# Designing a minibinder against a bacterial CbrC family protein

The starting design is a 75-residue minibinder that lays two helices against a bacterial CbrC family protein.

Target sequence: MCQVEFPYHPNIYQLQFNPIKTNQEARLCQVCGCVPELYLDRMYSTETIYCLCLQCVASGAAADQFDGAYIQDAEWQKVSDTALVKNFFRTTPGYSSWQGEYWLACCDDFCNFIDYVGIAELNKMPEKESILSDYELLGGFDRAILEEYLSRDGDITGYLFQCRHCSKYRLYVDAS

Starting design: GAEERRERRMYILSHGLANTLAFLAAAIEKLEELIEAGKPEDEAEIEDTIFDIGHYIRRAIRLQALLQEAAREKQ

Here is the predicted structure of the unmutated complex.
């Protein structure tokens, strides 16, 4: 069987802080009843979530059964297709963040979440200036704060996104 | 040590809050100008500005809560 893919979270299996759990306790998927090798144990829902197999996440079956979503917030107004917005929230595992997700959009679609970044990582990118100028428009931390304190795992952390259509990189930042 | 880390965190959070509030104020002024002009072609920009205002408010609330936590730990 091919590994379950998540279009907007392409690096989910490789990231240091990813939401996927290994099923050492032989838990049953709350939707299909299988014993998955890998699972998610969280969803924004009123129901208690402890085990969702990745196929039931990706298909939307889990979100349908529990009337839930995986993403706290996003630039959903920048995406005109309301069905795409609904599907995105209901089939895409979130990234780890201090204050919950804020998923960025570009070109009338949501971006791919790429990785956690700090200033050291941005310094290696030729796109650094355009990324920081774009971030400034979000009204978050100013350039001086980012240059001194932005890190992958410190007081403020960057979340790097890339447009699926034009390849532009965008940045979101939150605090612990 | 721990006191220095808390003070650094408060510094970072207060800068973020001040900047977020500045963007909120600017967005409100922009919204007022768009509404006063009353141009039909501006309706999408009005909706975008209202969305941005909501985002800035939510961010400010989160930052203020974190500042209150840091201040309580200082005592």
């Amino acid at each position: 069987m091919c590994q379950v893919e998540f279009p907007y979270h392409p690096n989910i299996y490789q990231l240091q802080f990813n939401p996927i759990k290994t099923n050492q306790e032989a838990r049953l998927c709350q939707v299909c009843g299988c014993v998955p090798e890998l699972y998610l144990d969280r969803m924004y829902s009123t129901e208690t979530i402890y085990c969702l197999c990745l196929q039931c996440v990706a298909s939307g079956a889990a979100a349908d059964q529990f009337d839930g979503a995986y993403i706290q917030d996003a630039e959903w107004q920048k995406v005109s297709d309301t069905a795409l917005v609904k599907n995105f929230f209901r089939t895409t595992p979130g990234y780890s963040s201090w204050q919950g997700e804020y998923w960025l959009a570009c070109c009338d679609d949501f971006c791919n979440f790429i990785d956690y970044v700090g200033i050291a990582e941005l310094n290696k990118m030729p796109e650094k200036e355009s990324i920081l100028s774009d971030y400034e428009l979000l009204g978050g931390f100013d350039r001086a704060i980012l240059e001194e304190y932005l890190s992958r795992d410190g007081d403020i952390t960057g979340y790097l996104f890339q447009c699926r259509h034009c390849s532009k990189y965008r940045l979101y930042v939150d605090a612990s | 040590g721990a006191e220095e880390r808390r003070e650094r965190r408060m510094y970072i959070l207060s800068h973020g809050l001040a900047n977020t509030l500045a963007f909120l104020a600017a967005a409100i002024e922009k919204l007022e100008e768009l509404i006063e002009a009353g141009k039909p072609e501006d309706e999408a920009e009005i909706e975008d500005t209202i969305f941005d205002i909501g985002h800035y408010i939510r961010r400010a609330i989160r930052l203020q809560a974190l500042l209150q936590e840091a201040a309580r730990e200082k005592q």

On helix 1, binder R8, Y11, I12 and H15 cover a largely hydrophobic patch formed by target F141, I145, Y149 and I156, while binder N19, T20 and F23 follow the target segment from E136 to G140. On helix 2, binder Y56 and R59 hydrogen-bond to the backbone of that segment, and binder F51, R58 and R62 meet a second stretch, target Q72 to Q77.

All structures and outcomes here are computed, and no binder has been made or tested. Each variant is compared with the baseline, the best design so far, which at first is the starting design.

## 1. Position 16

With G to M at position 16, predicted binding deteriorates sharply. Binder G16, on helix 1, only grazes target G140 and F141, and the variant cannot be placed reliably on the target. Methionine adds a long hydrophobic side chain where there was none, but the contacts do not show why this design suffers.

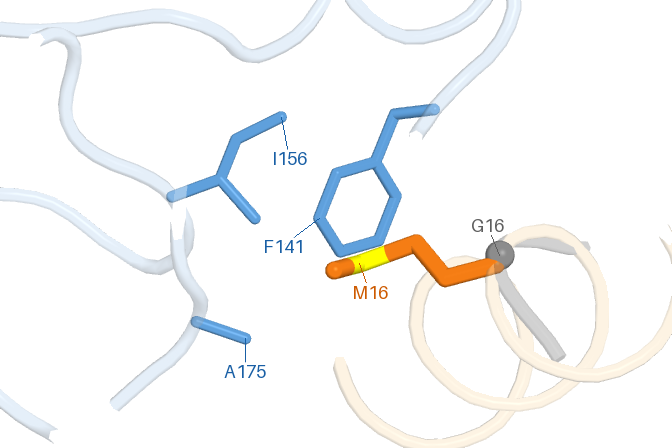
G to M at position 16, overlaid on the baseline pose near target F141, I156 and A175, with the old side chain gray, the new one orange and target residues blue. Dashes in these pictures mark polar contacts in a single prediction; some don't hold up in repeat predictions, and the text doesn't count them.

## 2. Positions 12, 56 and 59

In silico, I to Q at position 12, Y to R at position 56 and R to A at position 59 should greatly lower affinity. Binder I12 nestles among target F141, Y149, D155 and I156, while binder Y56 and R59 hydrogen-bond to the target backbone from L137 to G139. No dependable pose emerges. A polar amide in a hydrophobic patch is a plausible liability, though any of the changes could contribute.

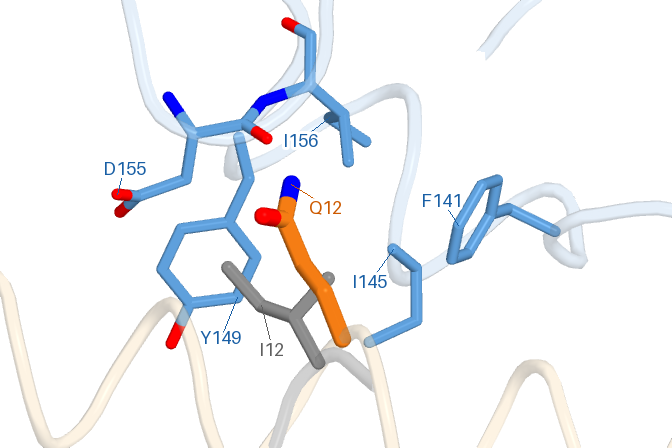
I to Q at position 12, overlaid on the baseline pose near target F141, I145, Y149 and I156.

## 3. Position 51

Given F to H at position 51, the binder is predicted to underperform the baseline badly. Binder F51, on helix 2, rests against target E75, W76 and Q77. Histidine keeps a flat ring but is smaller and more polar, which may weaken that contact in this design. The variant's placement is too uncertain to check.

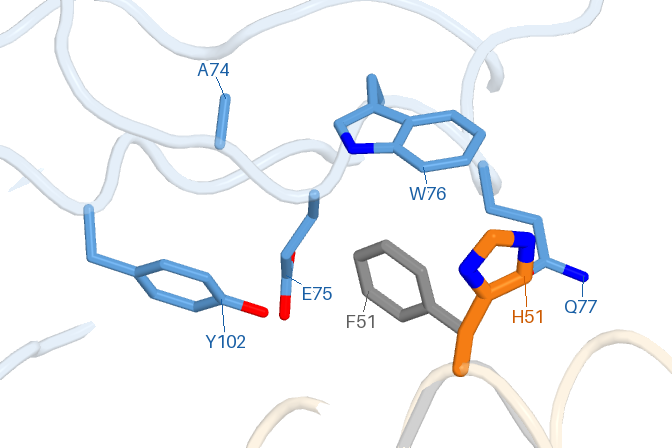
F to H at position 51, overlaid on the baseline pose near target E75, W76 and Q77.

## 4. Position 8

After R to W at position 8, modelled binding falls far below the baseline. Binder R8 lies along target Y149 and forms a salt bridge with target D155. Tryptophan is bulkier and uncharged, so poor fit or the missing charge could explain why no clear binding arrangement is found.

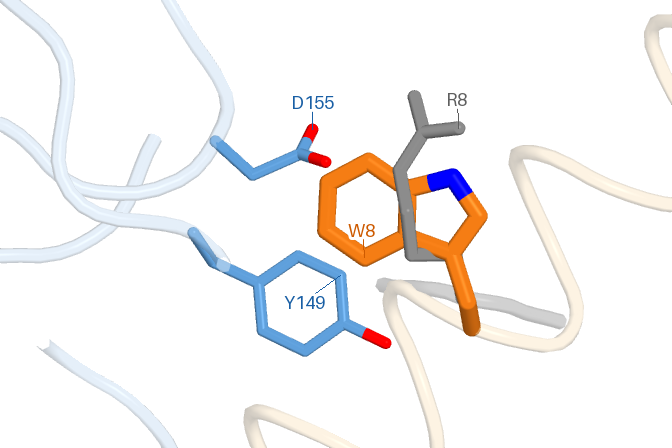
R to W at position 8, overlaid on the baseline pose near target Y149 and D155.

## 5. Positions 12, 47 and 59

In silico, I to V at position 12, E to I at position 47 and R to N at position 59 should lower affinity substantially. Valine fills less of the patch around target F141 and I156. Binder E47 only brushes target Q77, and asparagine has less reach than binder R59 toward the backbone of target L138 and G139. The pose becomes uncertain, and the effects cannot be separated.

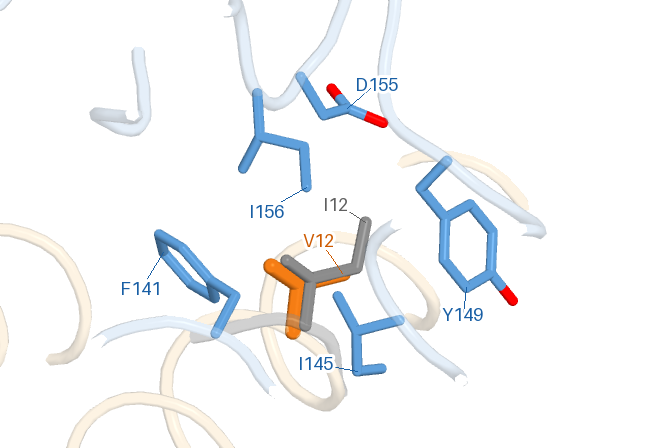
I to V at position 12, overlaid on the baseline pose near target F141, Y149 and I156.

## 6. Positions 8, 12 and 62

Carrying R to L at position 8, I to W at position 12 and R to Q at position 62, the binder is expected to fall far short of the baseline. Leucine cannot pair with target D155, tryptophan may crowd the patch around target F141, and glutamine shortens the side chain that hydrogen-bonds to target Q72. With no reliable complex, each remains only a possible cause.

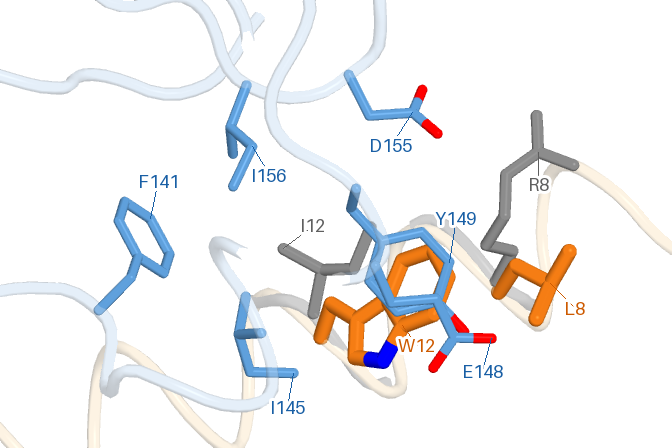
I to W at position 12 and R to L at position 8, overlaid on the baseline pose near target F141, Y149 and D155.

## 7. Positions 11, 15 and 66

With Y to I at position 11, H to Y at position 15 and L to V at position 66, predicted binding deteriorates. Binder Y11 and H15 both touch target I145, Y11 also meets target Y149, and binder L66 touches target A175. Reshaping these side chains together may spoil the fit, but the variant lacks a trustworthy pose to confirm it.

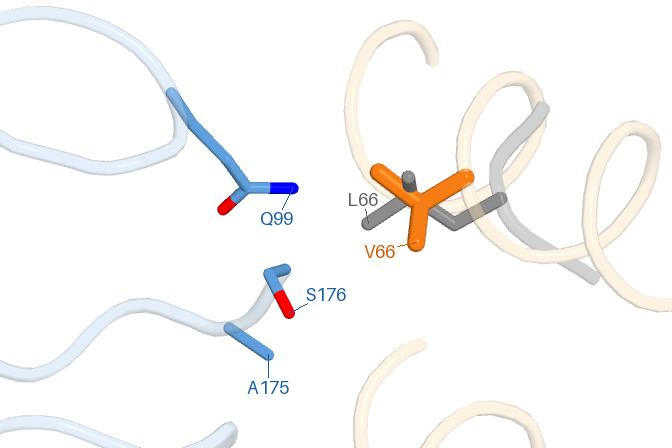
L to V at position 66, with target Q99, A175 and S176.

## 8. Positions 8, 11 and 12

In silico, R to S at position 8, Y to H at position 11 and I to R at position 12 should sharply lower affinity. All three original side chains contact target Y149. The changes shrink two of them and bring a charge to the hydrophobic patch, a likely reason that the binder finds no settled position.

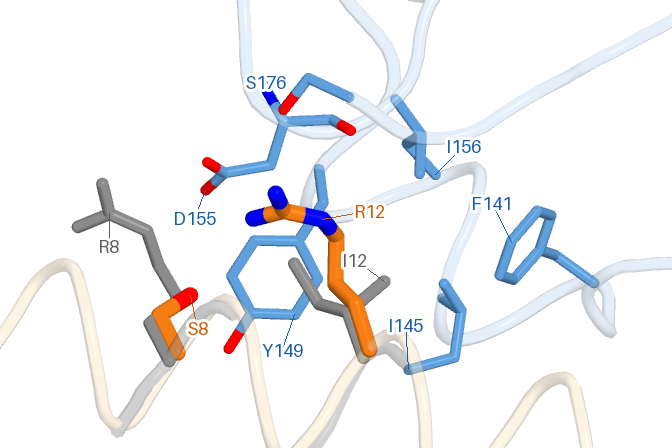
I to R at position 12 and R to S at position 8, overlaid on the baseline pose near target F141, Y149 and D155.

## 9. Position 62

Given R to A at position 62, the binder is predicted to do much worse than the baseline. Binder R62 hydrogen-bonds to target Q72 and leans on target Q99. Alanine's methyl group can replace neither the polar tip nor the reach, and the loss of a credible pose suggests that this arginine helps seat helix 2.

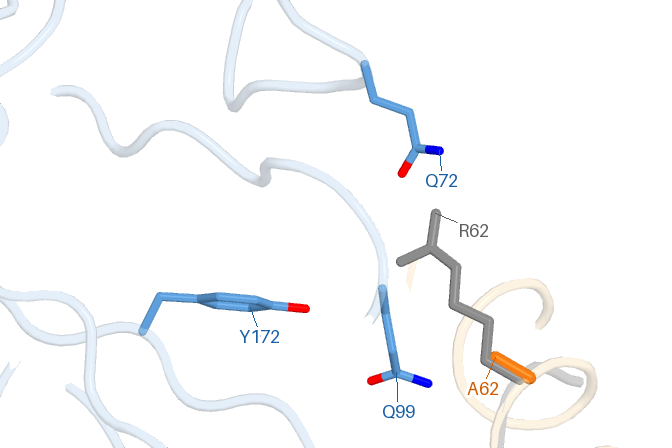
R to A at position 62, overlaid on the baseline pose near target Q72, Q99 and Y172.

## 10. Position 15

After H to N at position 15, predicted binding improves greatly. Binder H15 simply rests on target I145. N15 keeps that contact and hydrogen-bonds to both the side chain and the backbone of target D142. A compact amide can donate and accept hydrogen bonds at once, which probably suits this loop.

Nearby, binder N19 also bonds to target D142, binder R9 gains a salt bridge with target D155, and binder I12 reaches target I145. Binder T20 loses its hydrogen bond to target G139, and binder F51 and Y56 give up packing against target E75 and L138, respectively. This variant becomes the baseline.

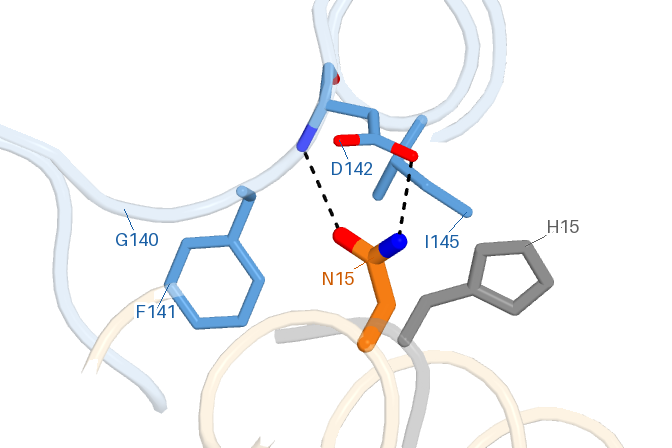
H to N at position 15, with target G140, F141, D142 and I145.

## 11. Position 59

In silico, R to H at position 59 should leave affinity about the same. Binder R59 hydrogen-bonds to the backbone of target G139, whereas H59 bonds to target D174, and binder I12 slips away from target I145. One polar contact appears to substitute for another. The baseline keeps arginine.

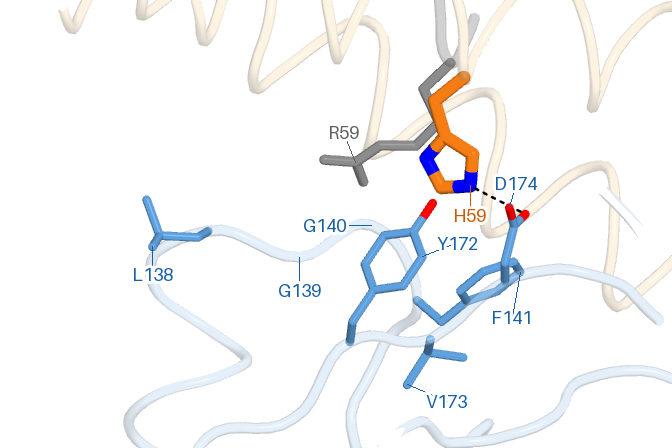
R to H at position 59, with target residues including G139 and D174.

## 12. Position 36

With E to A at position 36, the binder is expected to perform like the baseline. Neither side chain at this helix 1 position makes lasting contact with the target, which probably explains the indifference. The change is not kept.

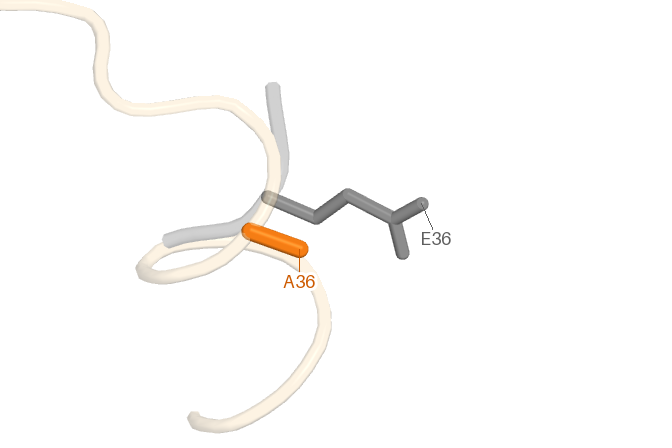
E to A at position 36, with no target residue close enough to draw.

## 13. Positions 16, 51 and 56

After G to M at position 16, F to H at position 51 and Y to R at position 56, modelled binding deteriorates severely. In the baseline, binder G16 skims target G140 and F141, binder F51 lies against target W76, Q77 and K78, and binder Y56 hydrogen-bonds to the backbone of target L138. The variant has no dependable pose. Its first two changes each fared poorly in the starting design, but none of the three is isolated on this baseline.

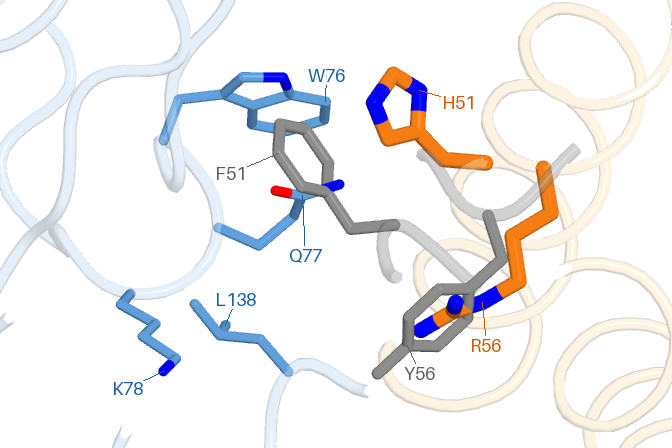
F to H at position 51 and Y to R at position 56, with target W76, Q77, K78 and L138.

## 14. Position 51

In silico, F to G at position 51 should have little effect on affinity. Removing the ring leaves only a faint contact with target Q77. Meanwhile binder D48 meets target K78 and binder H55 meets target Y172, which may compensate. The baseline keeps phenylalanine, although it does not appear to depend on it.

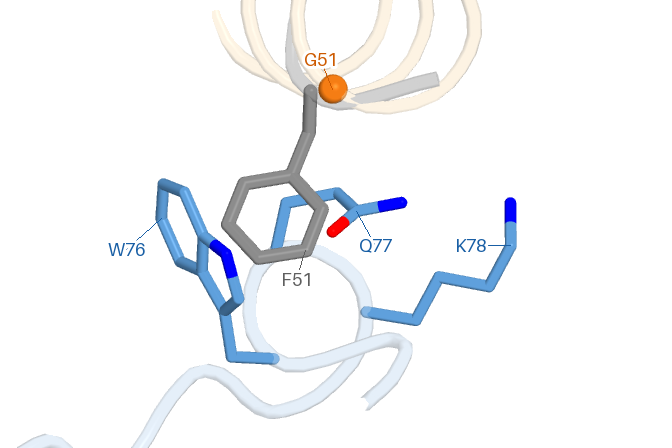
F to G at position 51, with target W76, Q77 and K78.

## 15. Position 9

Given R to N at position 9, the binder is predicted to trail the baseline by a wide margin. Binder R9 forms a salt bridge with target D155 and hydrogen-bonds to the backbone of target S176. Asparagine is neutral and probably too short to make these links, and the binder's placement becomes unreliable.

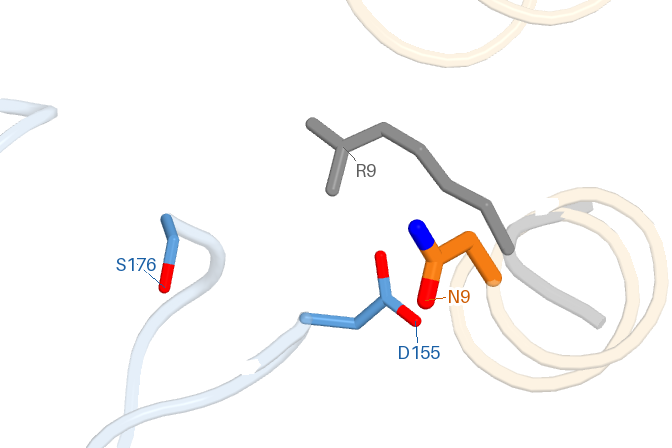
R to N at position 9, overlaid on the baseline pose near target D155 and S176.

## 16. Positions 13, 23 and 66

With L to R at position 13, F to Y at position 23 and L to I at position 66, predicted binding deteriorates greatly. Binder L13 is only just in reach of target A175. R13 hydrogen-bonds to the backbone of target S176, while binder R9 loses its bond there and binder I12 loses contact with target D155. Binder Y23 bonds to the backbone of target E136 and still touches G139, but gives up the packing of F23 against target L137 and L138. Binder I66, like L66, touches target Q99.

The new hydrogen bonds apparently fail to repay what they displace, though no single change can be blamed.

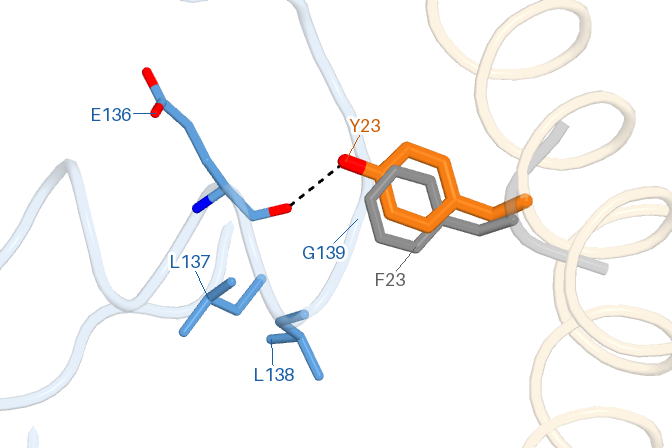
F to Y at position 23, with target E136, L137, L138 and G139.

## 17. Positions 16, 51 and 63

In silico, G to M at position 16, F to H at position 51 and L to Y at position 63 should raise affinity. Binder M16 sits against target G140 and F141, which glycine only grazed. Binder H51 keeps the contacts with target W76, Q77 and K78 and adds a hydrogen bond to the W76 backbone. Binder L63 just brushed target F141 and A175, whereas the longer Y63 hydrogen-bonds to the A175 backbone. Binder L66 gains contact with target S176, while binder R9 and I12 let go of target D155. All three changes are kept.

This variant differs from variant 13 only in having Y56 and Y63 instead of R56 and L63. Keeping one tyrosine, adding the other, or both must account for the contrast. M16 and H51, each harmful alone in the starting design, evidently depend on their surroundings.

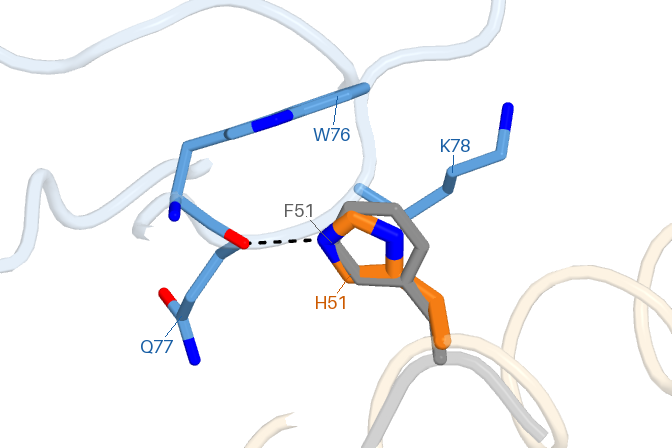
F to H at position 51, with target W76, Q77 and K78.

## What the predictions favor

The best design is variant 17, which carries N15, M16, H51 and Y63. It has a confidently modelled interface and is predicted to bind far better than the starting design.

Final design: GAEERRERRMYILSNMLANTLAFLAAAIEKLEELIEAGKPEDEAEIEDTIHDIGHYIRRAIRYQALLQEAAREKQ

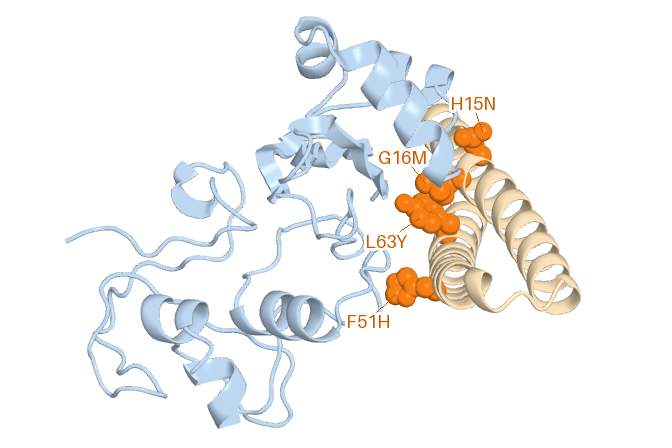
The final complex, with the target pale blue, the binder pale orange and side chains that differ from the start as orange spheres.

On helix 1, the predictions favor small amides at binder positions 15 and 19 to hydrogen-bond with target D142, and N15 is the only gain traced to a single change. They favor I12 in the hydrophobic patch of target F141, I145, Y149 and I156, flanked by binder R8, Y11 and M16. Every variant replacing I12 fares badly, though always with other changes present. Binder R9 supplies a long polar reach to target S176, and binder F23 covers target L137 to G139.

On helix 2, they favor side chains that hydrogen-bond to the target backbone: H51 to target W76, R58 to target A74, R59 to target L138 and G139, and Y63 to target A175. Binder R58 and R62 also pair with target E75. Once N15 is present, position 51 tolerates glycine and position 59 tolerates histidine.

The changes to avoid are replacing binder R8 with tryptophan, shortening R9 or R62 and, less certainly, altering I12, placing arginine at position 56, or trading hydrophobic packing at position 23 for a hydrogen bond. M16 and H51 are favored only in the company they have in the final design.